A lone tyrosine, set in a loop, is the only aromatic residue in this site on the 3-hydroxyacyl-CoA dehydrogenase NAD-binding protein from Acidobacteriota. The rest is largely helical, with leucines and cysteines lying among acidic side chains. A 69-residue minibinder meets this surface with two helices.

Target sequence: MQTVAVIGAGLKGRAFAMACARAGYRVILEDVMPSKLRDASVDFSGQDGVLEFATTVEDAVREADFAIDFVPDELESKLELVCMIDRMAPPKTFVMVQTTALSVSDLAACTYRAEKCVGVRLGEGEVSLVRGVRTAETSVDEVAGLFAALGWAAISLDDRVVVM

Starting binder: SRQEAIRQIEYEYVKMLLRGVKAFLDKVVAEKAAEGFSPEQLQEVRNTIFREGLKIAVVLLHELRKLLQ

Predicted starting complex, target first:
């Protein structure tokens, strides 16, 4: 059983965490606000699956195979979190970065696991997987496997297209 | 360990850089709002500053890593 850490328990993060739990993943849903975690627990009540909660990023990612963020698409939020996950998660963890405002390649370059950083853009039953310049093809495949288990269609994109 | 100490220094450096970028962002956004920029134009200003700030952070962090080796 693979473990998915979901950082941010707002409506979208909560929904994603519950979808992963229903698909057979062990899910750790993190938020600094315990009330959001209680809301998620109520929403998941009576459903099959493993949904656990944490109030720190460190606790959420300690055993994670995948980590995904639902923080604002702003430099401070994304860079601080990506660096925090990189410090605290085990070497195996794939980092799924949600951003359209920032370069996935540049965010990954600030980590020691650039080959395991994959951009994701979530849509209605589909995902765009954004390959950074150092992202390994096997990392894209592993992340695609997660979304396939959710029943989502996946499209692969390159983060930077050299147009010269 | 030495590696843990280095990574802690790098993390604190990132937080310091982000504090500076935020201060600059807030100033520029306030100035452009006073000049009558639309919400869409202000968002473009934010995105530009975010992208350029990140490029600078990559360069500076990599130089710091060379010094701490």
């Amino acid at each position: 059983m693979q473990t998915v850490a979901v950082i941010g328990a707002g409506l979208k993060g909560r929904a994603f965490a519950m979808a992963c739990a229903r698909a057979g993943y062990r899910v750790i849903l993190e938020d600094v606000m315990p009330s959001k975690l209680r809301d998620a627990s109520v929403d998941f009540s009576g459903q099959d699956g493993v949904l656990e909660f944490a109030t720190t990023v460190e606790d959420a990612v300690r055993e994670a195979d995948f980590a995904i963020d639902f923080v604002p698409d702003e430099l401070e939020s994304k860079l601080e979190l990506v660096c925090m996950i990189d410090r605290m998660a085990p070497p195996k963890t794939f980092v799924m970065v949600q951003t359209t405002a920032l370069s996935v390649s540049d965010l990954a370059a600030c980590t020691y696991r650039a080959e395991k950083c994959v951009g994701v853009r979530l849509g209605e039953g589909e995902v765009s997987l954004v390959r950074g310049v150092r992202t390994a093809e096997t990392s894209v495949d592993e992340v695609a496997g997660l979304f396939a288990a959710l029943g989502w269609a996946a499209i692969s994109l390159d983060d930077r297209v050299v147009v010269m | 360990s030495r590696q843990e100490a280095i990574r802690q220094i790098e993390y604190e450096y990132v937080k310091m850089l982000l504090r500076g970028v935020k201060a600059f962002l807030d100033k520029v956004v306030a100035e452009k709002a006073a000049e009558g920029f639309s919400p869409e134009q202000l968002q473009e200003v934010r995105n530009t500053i975010f992208r350029e700030g990140l490029k600078i952070a990559v360069v500076l962090l990599h130089e710091l890593r060379k010094l701490l080796q």

All structures and binding effects described here are computed, not measured. Each variant is compared with the baseline, the best design up to that point, and every change is made in the binder.

## Variant 1: L54→F

With L54→F, the predicted affinity for the target falls sharply. L54, on helix 2, nestles among the target's L75, L79, L102, D106 and L107, whereas the variant cannot be placed reliably. This leucine-rich pocket probably lacks room for a rigid ring.

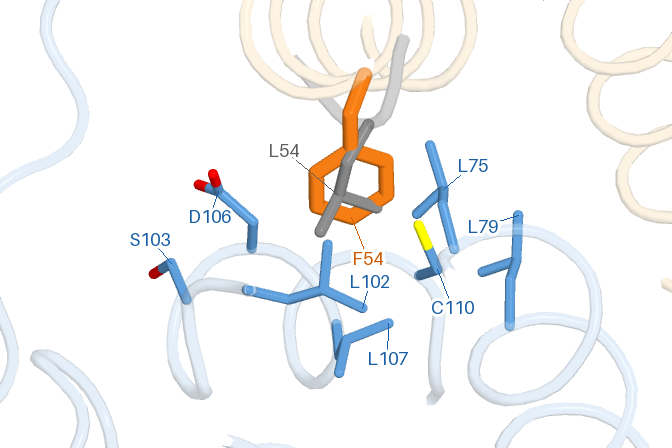
L54→F, with the old side chain gray, the new one orange, and target residues including L75, L102 and L107 blue. Each close-up shows one of several predicted models, with close polar atoms joined by dashes; a bond that most other predictions lack is treated as absent in the text.

## Variant 2: V14→Y + F50→W

There is reason to expect that V14→Y + F50→W makes binding much weaker. In the baseline, V14 on helix 1 touches the target's L79, and F50 on helix 2 lies against its E74 and L75. No dependable complex emerges, and either larger side chain could be crowding the interface.

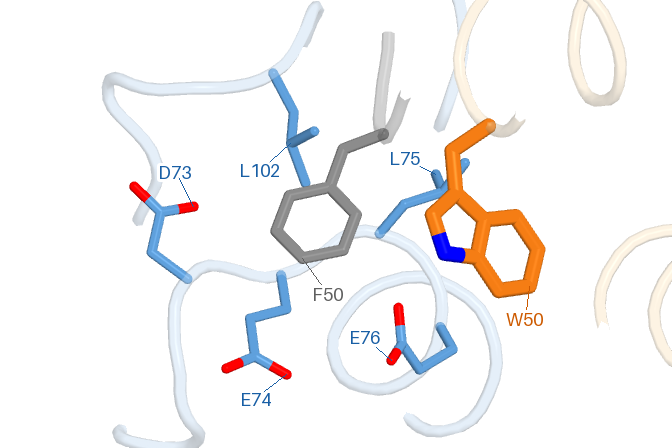
F50→W beside target E74 and L75.

## Variant 3: L54→Y + H62→Y

The L54→Y + H62→Y variant's engagement with the target likely fades severely. Its position is uncertain. A ring again replaces the pocket leucine, but the binder also gives up H62, which hydrogen-bonds to the target's A109 backbone, so the blame cannot be apportioned.

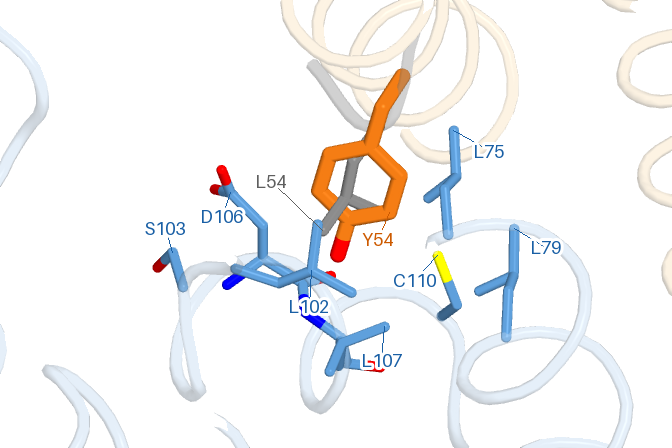
L54→Y among target L75, L79, L102 and L107.

## Variant 4: R51→M

R51→M is predicted to be strongly affinity-reducing. R51, on helix 2, only grazes the target's A101 and L102, yet methionine leaves no convincing bound arrangement. Such slight contacts do not explain the loss.

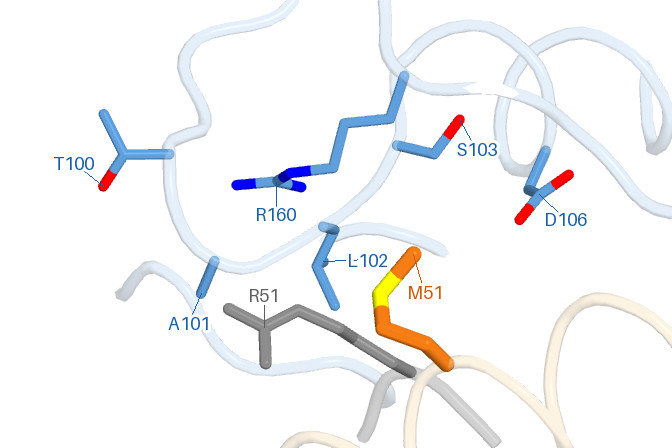
R51→M near target A101 and L102.

## Variant 5: R51→G

R51→G leaves the binder's modelled hold far looser than the baseline's. The side chain near the target's A101 and L102 is gone, and the placement is again unresolved. Glycine can destabilize a helix, but that would not account for the methionine result.

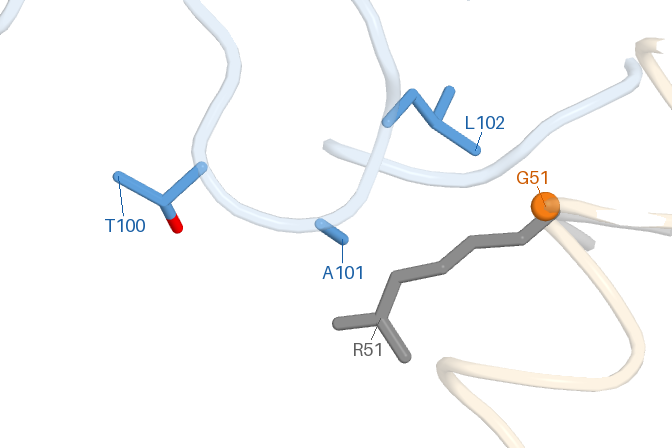
R51→G near target T100, A101 and L102.

## Variant 6: Y11→F

For Y11→F, predicted affinity rises greatly, and this variant becomes the baseline. On helix 1, either ring rests against the target's E80, C83, M84 and R87. Removing the hydroxyl sacrifices a hydrogen bond to E80, while the binder's K15 gains contact with that residue. The bond may have been worth less than the cost of stripping water from the hydroxyl.

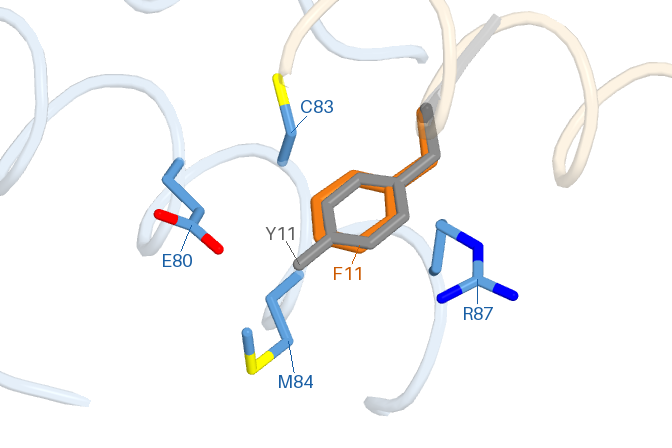
Y11→F against target E80, C83, M84 and R87.

## Variant 7: F50→K

With F50→K, computed affinity stays about where it was, and the change is not kept. Lysine retains contact with the target's L75 and replaces packing against E74 with a salt bridge, while the binder's R65 loses its hydrogen bond to the target's A109 backbone. Gains and losses may cancel.

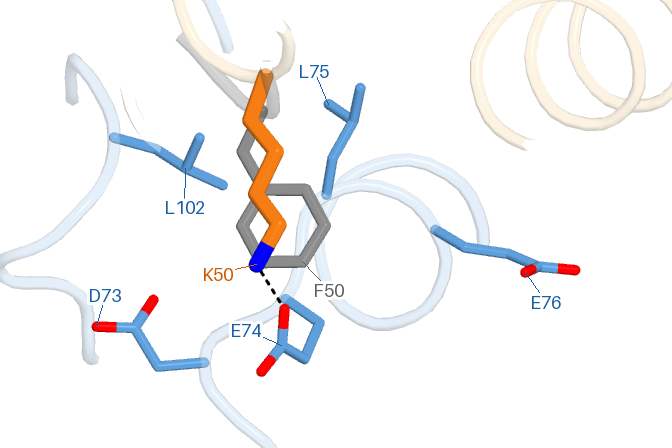
F50→K beside target E74 and L75.

## Variant 8: V58→N

V58→N can be expected to make binding much weaker. V58, on helix 2, sits against the target's D106 and A109, and the variant has no well-defined bound position. A polar amide is plausibly ill-suited to a close fit made by a small nonpolar group.

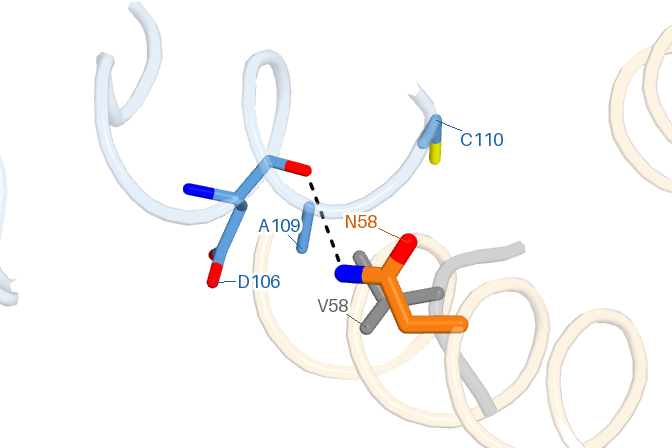
V58→N beside target D106, A109 and C110.

## Variant 9: K22→E + F50→Y

With K22→E + F50→Y, predicted engagement fades markedly, and no reliable complex results. K22, on helix 1, brushes the target's E76, so a glutamate could be repelled there. The new hydroxyl near the target's E74 and L75 may also contribute.

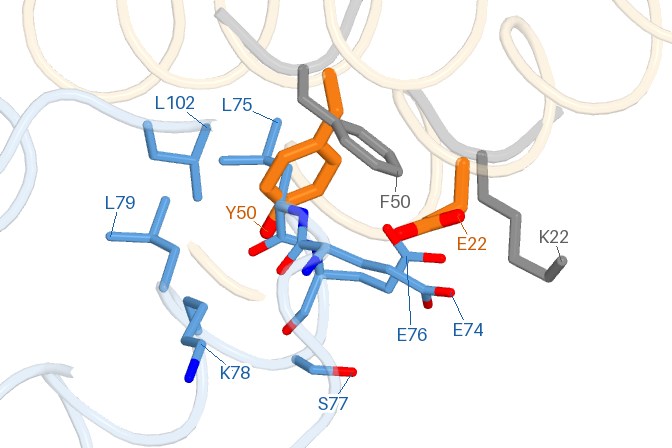
K22→E + F50→Y laid onto the earlier design's pose, near target E74, L75 and E76.

## Variant 10: K15→H + R51→M

K15→H + R51→M is modelled as strongly affinity-reducing, with no trustworthy placement. It replaces the lysine lying against the target's E80. Because R51→M alone is already costly in the starting design, the histidine's own effect is unknown.

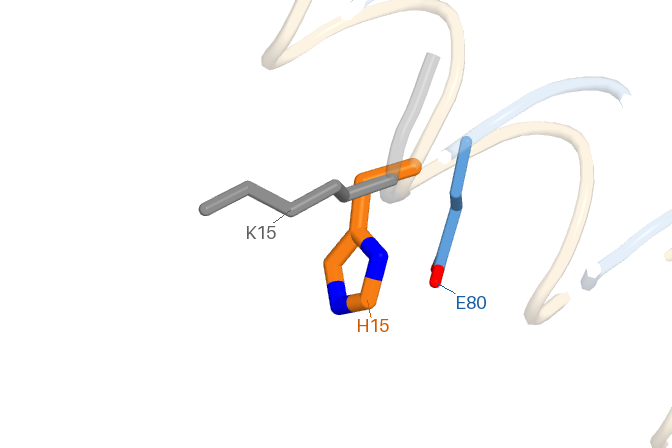
K15→H beside target E80.

## Variant 11: F50→D

F50→D leaves the predicted hold on the target tighter and is carried forward. Aspartate gives up the ring's contact with the target's E74, but still touches L75 and now hydrogen-bonds to its backbone. The binder's K22 also settles against the target's E76, and R51 bonds to the target's A101 backbone. A short carboxylate is a good partner for a backbone amide, which may outweigh the acidic surroundings.

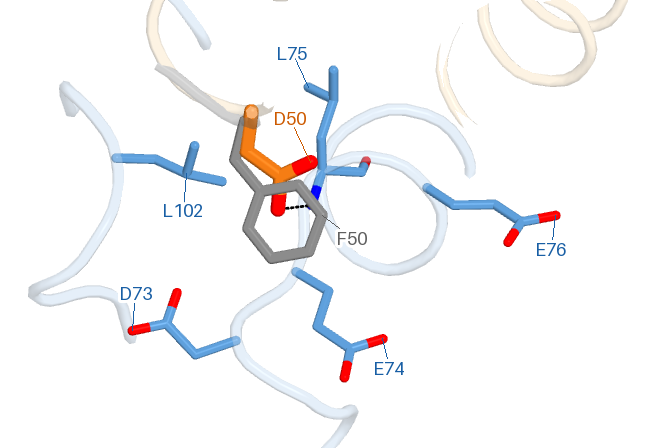
F50→D beside target E74, L75 and E76.

## Variant 12: F11→V + L54→F

For F11→V + L54→F, expected affinity falls far below the baseline's, and the binding geometry is uncertain. Valine probably cannot cover the ring's footprint on the target's E80, C83, M84 and R87, although L54→F could account for the loss by itself.

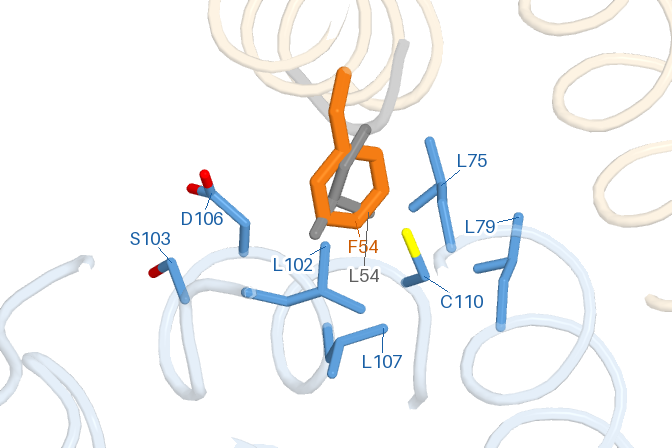
L54→F among target L75, L79, L102 and L107.

## Variant 13: E10→T + L54→P

With E10→T + L54→P, modelled affinity drops steeply, leaving no credible complex. E10, on helix 1, touches and hydrogen-bonds to the target's loop tyrosine, Y112, which threonine may be too short to reach. Proline may also distort helix 2 at the pocket. The two effects cannot be separated.

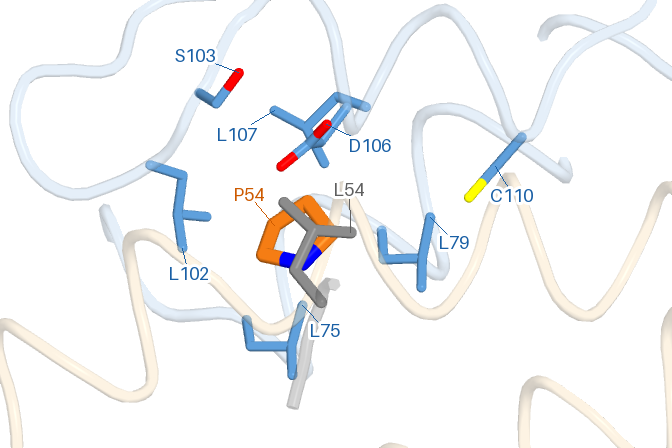
L54→P laid onto the earlier design's pose, among target L75, L102 and L107.

## Variant 14: L25→K + A57→V

There is reason to expect that L25→K + A57→V makes binding stronger, and both changes enter the baseline. On helix 1, L25 has no lasting partner, whereas lysine forms a salt bridge with the target's E76. On helix 2, valine presses against the target's L79, which alanine scarcely reaches.

Together these gains appear to outweigh the costs: the binder's D50 now lies near the like-charged E76, and its V14 and L54 lose contact with the target's C83 and L79, respectively. Neither change can be credited alone.

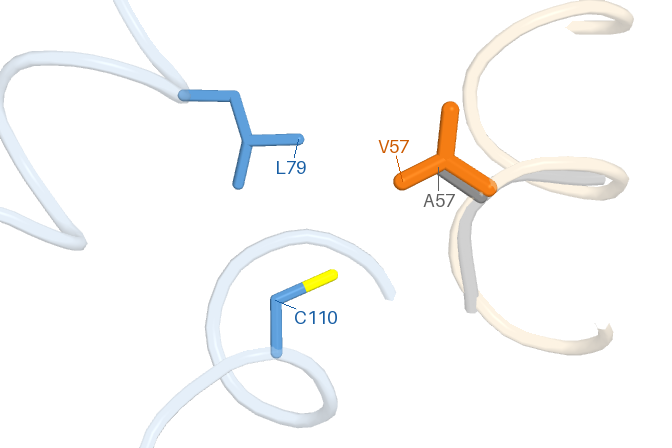
A57→V beside target L79 and C110.

## Variant 15: N47→Q

The N47→Q variant's engagement likely remains steady, and the baseline stands. On helix 2, the longer glutamine rests on the target's A101, which asparagine only skims, but the added contact brings no evident benefit.

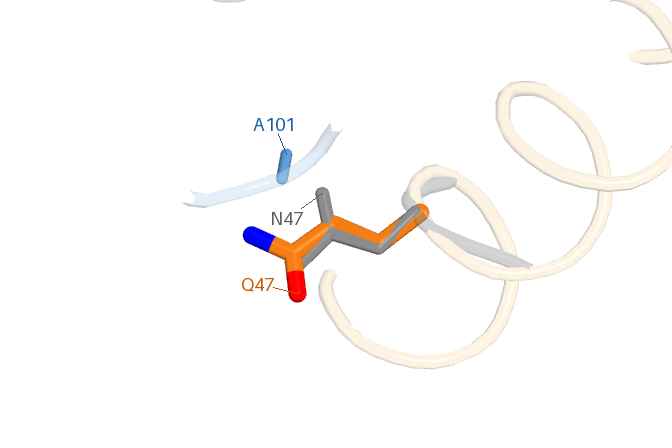
N47→Q beside target A101.

## Variant 16: Q3→E

Q3→E is predicted to be essentially affinity-neutral and is not retained. Neither residue, early in helix 1, makes persistent contact with the target, which probably explains the indifference to charge.

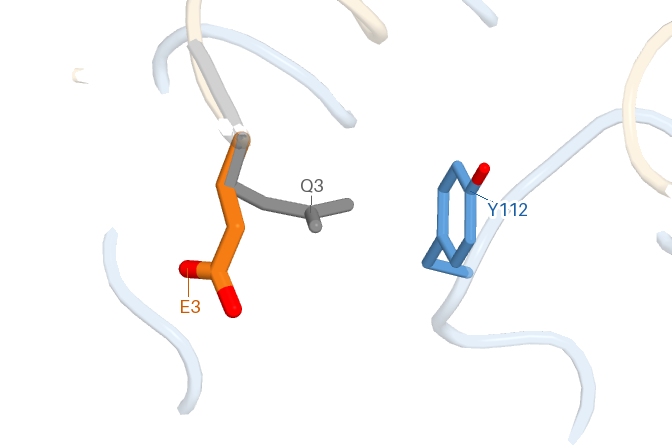
Q3→E shown with target Y112.

## Variant 17: R51→S

R51→S leaves the computed hold much as it was, so arginine stays. Both residues only graze the target's A101 and L102. Arginine is thus apparently dispensable in this baseline, despite the losses with methionine and glycine in the starting design. The intervening changes may matter, but the contacts do not settle the question.

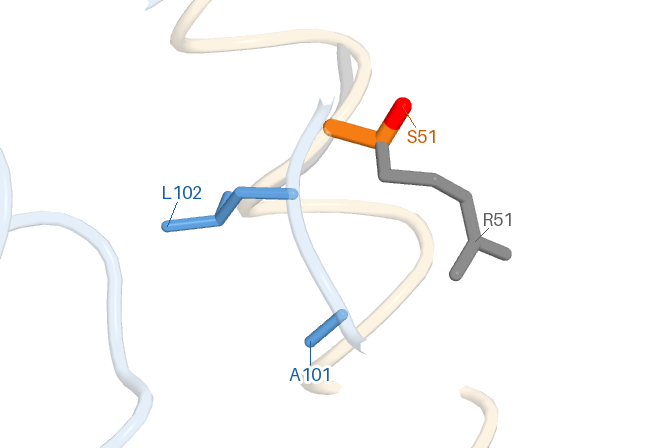
R51→S near target A101 and L102.

## The resulting design and the target's preferences

The best design carries Y11→F + L25→K + F50→D + A57→V. It is predicted to bind far better than the start, with a confidently modelled interface.

Final binder: SRQEAIRQIEFEYVKMLLRGVKAFKDKVVAEKAAEGFSPEQLQEVRNTIDREGLKIVVVLLHELRKLLQ

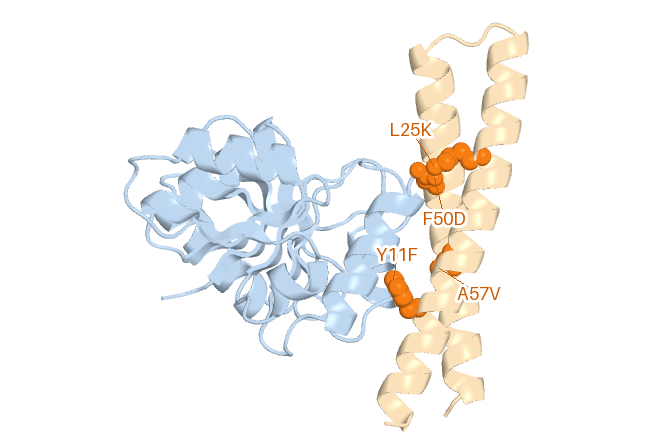
The final complex, with the target pale blue, the binder pale orange, and side chains that differ from the start as orange spheres.

The predictions favor a closely fitted nonpolar core. This means phenylalanine rather than tyrosine at binder position 11, against the target's C83 and M84, leucine at 54 in the leucine-rich pocket, and valine at 58. The binder's V14, L18, V21 and V57 cover the target's L75 and L79.

Around that core, they favor polar groups with specific partners: aspartate at 50 for the target's L75 backbone, and lysine at 25 for its E76, the latter assessed only alongside V57. The binder's R7 pairs with the target's D86, while its E10, H62 and R65 hydrogen-bond to the target's stretch from A109 to Y112, though none of these four is varied alone.

The predictions argue against phenylalanine at 54, asparagine at 58 and, at least in the starting design, methionine or glycine at 51. Paired changes also cast doubt on tyrosine or proline at 54, added bulk at 14 and 50, and an acidic residue at 22.